The target was a calcium-binding protein from Nostocales.

Target sequence: MGWYYYLDDRLHFPFQAKWISRKRPEGRDVEVIEMSPEDDCLHDMFVEVRYQEGTVDDIFSARLSEINPIDVNEETAEAVADWHYWVAQGYEF

Starting nanobody, numbered sequentially along the chain: QLQLVESGGGLVQAGGSMRLSCAASRNVRYMQMGWHRQAPGKQRELVAKISSRYTDYADSVKGRFTISRDNTKNTVYLQMNSLKVEDTAVYYCAAWDPEDDEQYWGQGTQVTVSS

Co-folded model of the target and the binder:
Amino acid sequence: MGWYYYLDDRLHFPFQAKWISRKRPEGRDVEVIEMSPEDDCLHDMFVEVRYQEGTVDDIFSARLSEINPIDVNEETAEAVADWHYWVAQGYEF
Amino acid sequence: QLQLVESGGGLVQAGGSMRLSCAASRNVRYMQMGWHRQAPGKQRELVAKISSRYTDYADSVKGRFTISRDNTKNTVYLQMNSLKVEDTAVYYCAAWDPEDDEQYWGQGTQVTVSS
């Protein structure tokens, strides 16, 4: 069993994070709620995030590689870092 | 580039039902999909949206409309029941790609509800 079940088991939801990408370098504050369904994670790892700003309250799927945890426990921090490292090596899964 | 093609619109009597379809030109599984509508003389408004397993609806359509998706066909549906004359509008399929923060629109399909 691969990365999906490892991450689902180790991540302590919910947790706070910055959602950062090349198009969004300043990031957005999000709450990471859960793993996206396994069927959506066939070629990448996605999490469901909640974004709240003013009157905006939206839930959407975000790539875990674009999620930087904020003030999380060691187990969550380690699991996200493991995924970031694996992606940085250029491995396919 | 993503192309969205709506179908299923037309004329229907009040109280009737209609199902709209939106076919996407490529995989949209990770995108937020939705339906918007624009009635004559009004601004375009969100009708329904779906992201993963989370759905949201405008108050005016709750309990009557259902959004769904078939990711094997890259298709999003809007089931419209108990239609009212005020539901008359051009309905637009929309997709938001969080990867590139881009909003894509279809060309629209006319729905006309007659009394």

All structures and effects on binding were predicted by computation rather than measured.

The first variant of the binder was Y54→F + D100→A. In CDR2, Y54 hydrogen-bonded to target E34 and lay against E48 and I59; in CDR3, the backbone of D100 bonded to target K23. Predicted binding fell sharply, and the starting sequence remained the working design. No reliable complex emerged, so loss of the tyrosine hydroxyl was only a possible cause.

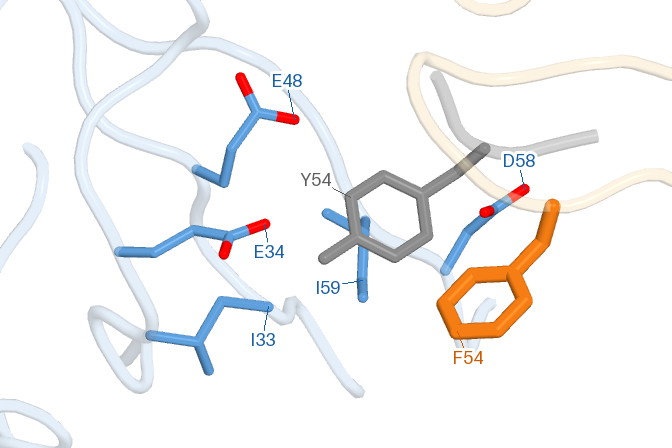
Y54→F is shown near target E34, E48 and I59, with the old side chain gray, the new one orange and target residues blue. In every panel, a dashed line is a polar contact in that particular model; some don't hold up in repeat predictions, and the text doesn't count them.

E99→S + D101→E altered CDR3, where E99 formed a salt bridge with target R63 but sat near the like-charged E66, and D101 only grazed target R24 and R28. The computed result was a large gain, and this variant became the working design. S99 hydrogen-bonded to target R63, while E101 paired with target R24 and R28, rested against W19 and S21, and bonded to S21. The backbone bond from binder D100 was lost. Longer reach at 101 and relief of repulsion at 99 may both have helped.

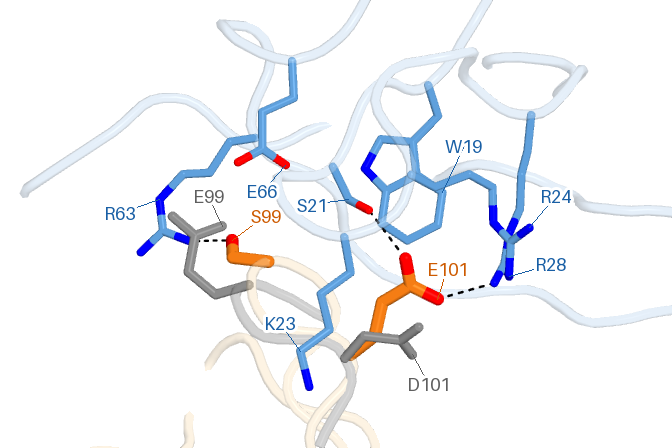
E99→S + D101→E is shown with target W19, S21, R24, R28, R63 and E66.

In R29→N + S52→Q, the original CDR1 arginine bonded to the backbone of target D39 and paired with D40, whereas the CDR2 serine made only glancing contacts. Introducing these mutations weakened predicted binding, and they were not kept. Q52 gained hydrogen bonds to target D40 and S61, but N29 scarcely reached D40, and binder P98 shifted away from target W19 and F60. The new bonds apparently did not offset this shift and the loss of a positive charge beside two aspartates.

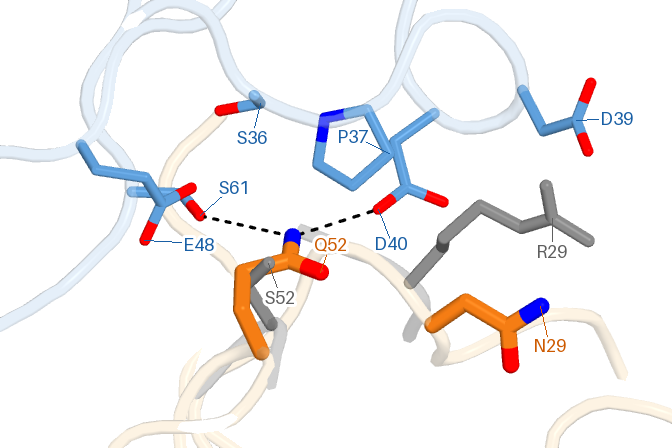
R29→N + S52→Q is shown with target P37, D39, D40, E48 and S61.

Y30→W + Q32→R changed CDR1, where Y30 lay against target F46, and Q32 hydrogen-bonded to target D58 and the I59 backbone. Modelled binding went up, and both mutations were carried forward. W30 stayed against target F46, and R32 formed a salt bridge with D58. Binder S99 also gained bonds to target R22 and E66, and binder D100 settled against R22. The larger ring, the charge pair or the adjusted CDR3 could each have contributed.

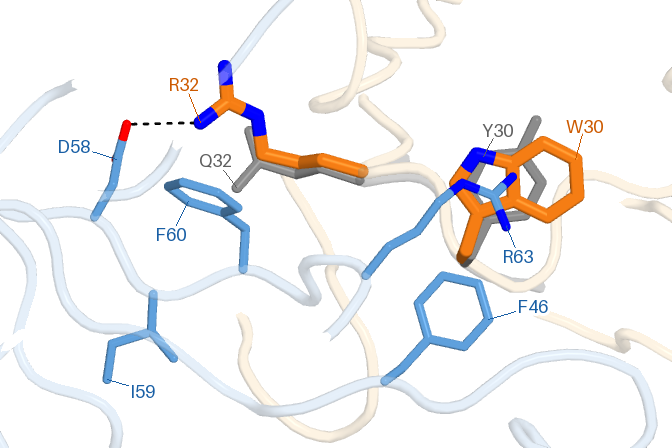
Y30→W + Q32→R is shown with target F46, D58 and I59.

Y54→L + D100→G replaced the tyrosine contacting target E34, E48 and I59 and the aspartate now paired with target R22. The prediction was a large loss relative to the working design, which was retained. The variant could not be placed with confidence. Leucine lacks both ring and hydroxyl, and glycine may have loosened CDR3, but no contacts were available to check either explanation.

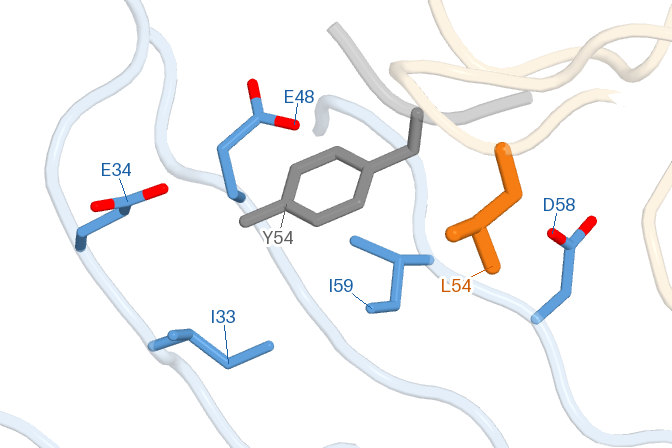
Y54→L is shown with target E34, E48 and I59.

R32→Q + P98→A reverted the arginine paired with target D58 and replaced a CDR3 proline resting on target W19 and F60. With these mutations predicted binding improved, giving a new working design. Q32 again bonded to target D58 and the I59 backbone. A98 kept the proline's contacts and added target A62, while binder D97 gained a salt bridge with target R63. Removing the proline ring may have let the loop settle more closely, although the restored glutamine could share the credit.

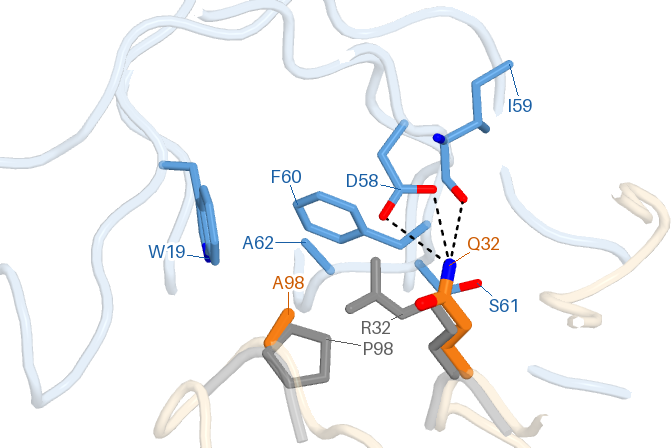
R32→Q + P98→A is shown with target W19, D58, I59, F60 and A62.

S51→D + R53→L altered CDR2, where S51 touched target F60 and bonded to the S61 backbone, and R53 paired with target E34. Predicted binding dropped steeply, and the variant was set aside. L53 lay against target E34, P37 and E48, while D51 brought its negative charge close to E48. Adding an acid and removing a base probably suited this acidic patch poorly.

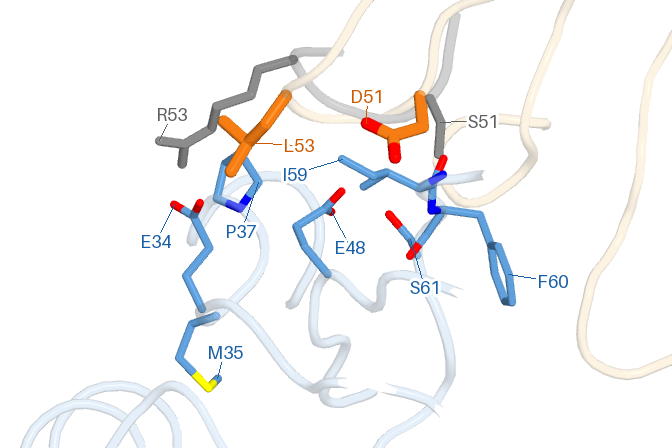
S51→D + R53→L is shown with target E34, P37, E48, F60 and S61.

Q32→R + E101→W replaced the glutamine bonded to target D58 and I59 and the glutamate engaging target W19, S21, K23 and R28. Computed binding was far below that of the working design. R32 paired with target D58, and W101 lay against R24 and R28 without a salt bridge, while binder W30 lost target F46. Since R32 had been tolerated earlier, the missing carboxylate at 101 was the likelier cause.

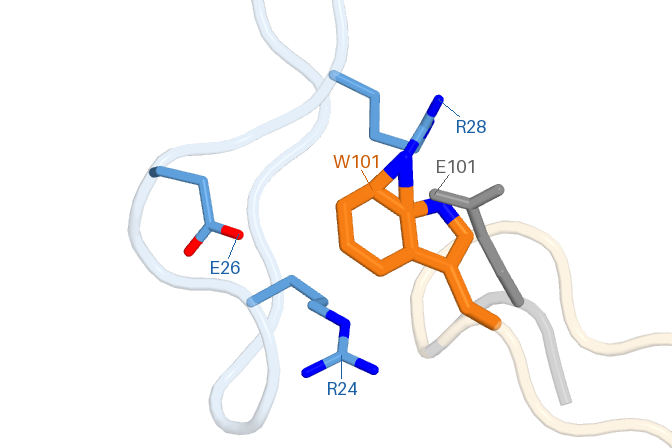
E101→W is shown with target R24, E26 and R28, with the old binder laid onto the new pose.

R29→Y + A98→W put aromatic rings in place of the arginine at target D39 and D40 and the alanine against target W19, F60 and A62. Their introduction greatly weakened predicted binding. Y29 touched target D40 and F46 but could form no salt bridge. W98 spread across target W19, Y51, V56, D58 and F60, while binder W96 lost W19. The added bulk may have displaced neighbouring contacts, compounding the loss of charge.

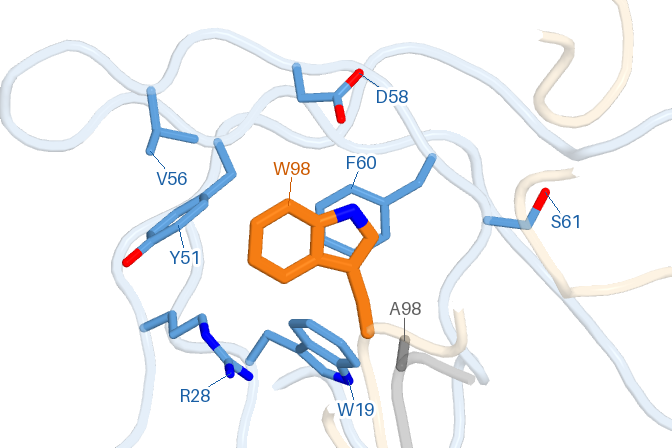
A98→W is shown with target W19, Y51, V56, D58 and F60.

S51→K + R53→D placed a positive charge where serine met target F60 and S61, and reversed the charge paired with target E34. Modelled binding fell heavily, and no dependable arrangement was found. Aspartate might have repelled E34, and lysine might have been too long for the serine's site.

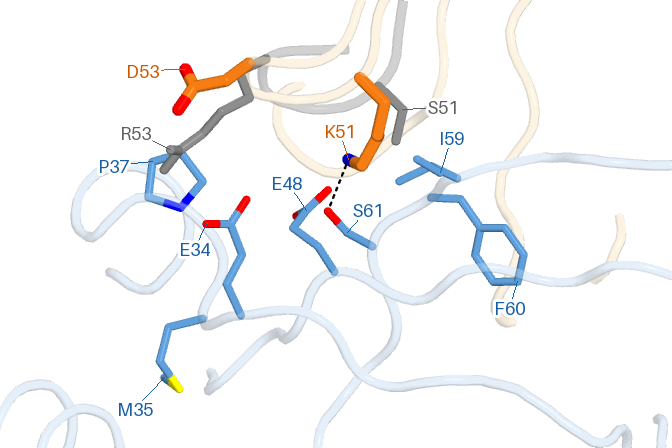
S51→K + R53→D is shown with target E34, E48, F60 and S61.

W96→F + E101→D shortened two CDR3 side chains: the tryptophan against target W19 and F60, and the glutamate reaching target W19, S21, K23 and R28. The result was a large predicted loss against the working design. F96 retained both aromatic partners, and D101 paired with target R24 and R28 but no longer reached W19, S21 or K23. Contacts from binder S99 and D100 to target R22 were also lost. Size therefore seemed to matter even when chemical character was conserved.

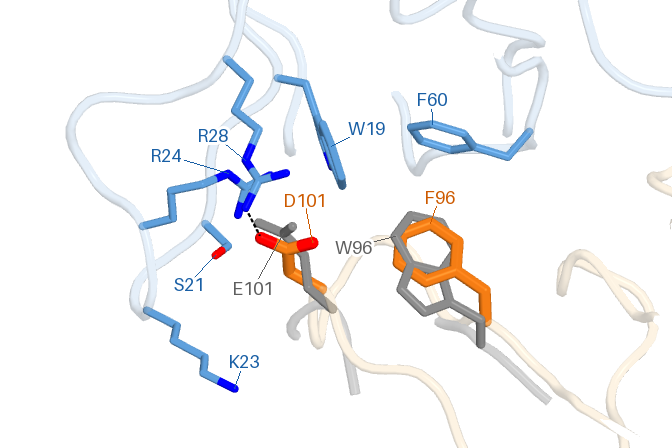
W96→F + E101→D is shown with target W19, S21, R24, R28 and F60.

Q32→Y + S51→V exchanged two polar residues that bonded to the target backbone, at I59 and S61 respectively. With this pair introduced, binding was predicted to be much weaker. The modelled placement was too uncertain to interpret, though a bulky ring and a nonpolar branch would plausibly struggle to reproduce those bonds.

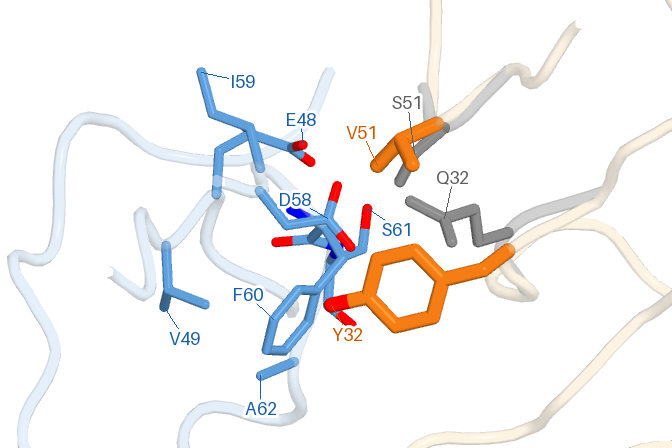
Q32→Y + S51→V is laid onto the earlier design's pose, beside target D58, I59, F60 and S61.

A98→P + E101→F replaced the alanine against target W19, F60 and A62 and the glutamate bonded to target S21 and R28. Predicted binding went down sharply, with no trustworthy structure to explain it. Phenylalanine can make neither of the carboxylate's polar interactions, and proline may have constrained the loop.

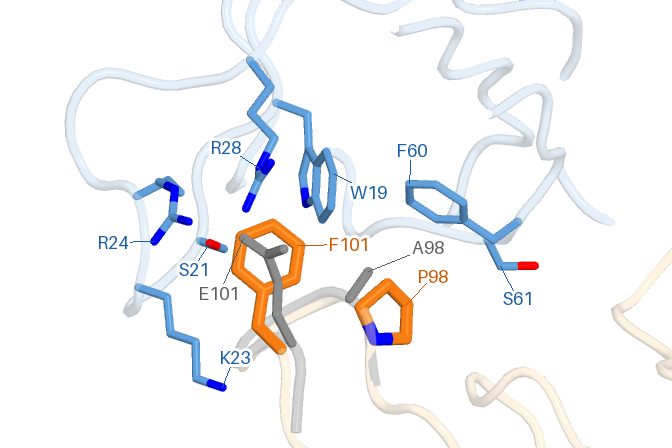
A98→P + E101→F is laid onto the earlier design's pose, beside target W19, S21, R28 and F60.

A98→P + E101→D changed the same residues, with the same prior contacts, but kept an acid at 101. The computed result was a loss relative to the working design, though a smaller one than with phenylalanine. P98 retained target W19 and F60 but not A62, D101 only brushed target R24, and binder D97 lost its salt bridge. Because this variant and the previous one differed only at 101, a short acid appeared preferable to a phenyl ring there.

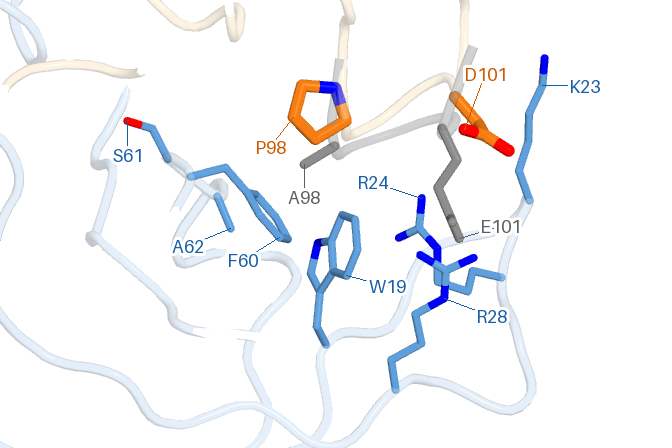
A98→P + E101→D is shown with target W19, R24, R28, F60 and A62.

S51→W + R53→M substituted hydrophobic residues for the serine at target F60 and S61 and the arginine paired with target E34. These mutations severely weakened predicted binding, and the binder had no well-defined position. Crowding at 51 and loss of charge at 53 were both plausible causes.

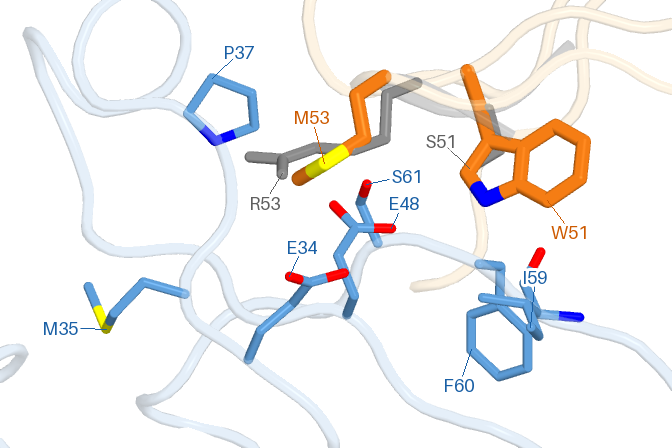
S51→W + R53→M is shown with target E34, E48, F60 and S61.

W96→Q + D100→E removed the ring against target W19 and F60 and lengthened the acid paired with target R22. Modelled binding declined steeply, leaving the working design unchanged. Q96 made no persistent contact, E100 paired with target K23 instead, and binder A98 lost its bond to target W19 and its contact with A62. Lost aromatic packing was a likely cause, although the two mutations were not separated.

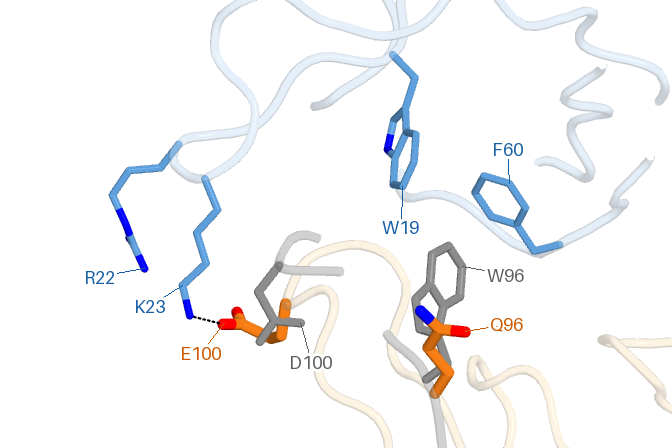
W96→Q + D100→E is shown with target W19, R22, K23 and F60.

The best design overall carried Y30→W + P98→A + E99→S + D101→E. It had a confidently modelled interface and was predicted to bind far better than the starting nanobody.

Its sequence was: QLQLVESGGGLVQAGGSMRLSCAASRNVRWMQMGWHRQAPGKQRELVAKISSRYTDYADSVKGRFTISRDNTKNTVYLQMNSLKVEDTAVYYCAAWDASDEEQYWGQGTQVTVSS

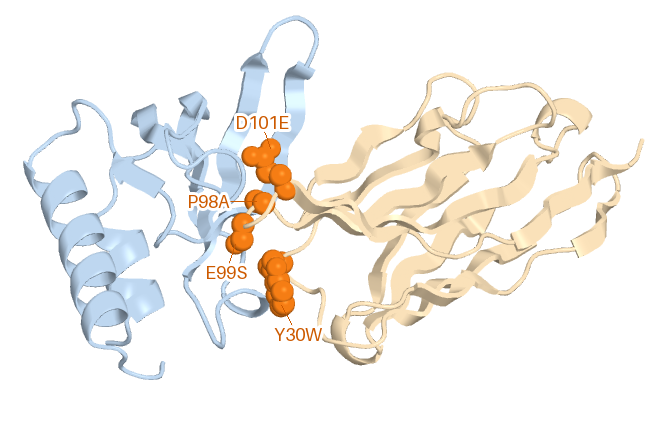
The whole final complex is shown with the target pale blue, the binder pale orange and side chains differing from the start as orange spheres.

The predictions favored a binder that covered target W19 and F60 with a large aromatic residue, W96, and a small one, A98, while W30 covered target F46. Around these, binder R29, K49 and R53 supplied positive charge to target D40, D58 and E34, respectively. The CDR3 acids D97, D100, E101 and E102 met target R63, R22, R28 and K23, with glutamate at 101 also long enough to reach S21. Neutral polar residues completed the site: binder Q32 and S51 bonded to the backbone of a target strand, Y54 to target E34, and S99 to target R63 and E66.

Because mutations came in pairs, individual preferences remained inferences. With that caveat, the predictions argued against removing the binder's arginines at 29 and 53, replacing Y54, W96 or D100, placing bulk or charge at 51, using proline or tryptophan at 98, keeping an acid at 99, or putting a shorter or aromatic side chain at 101.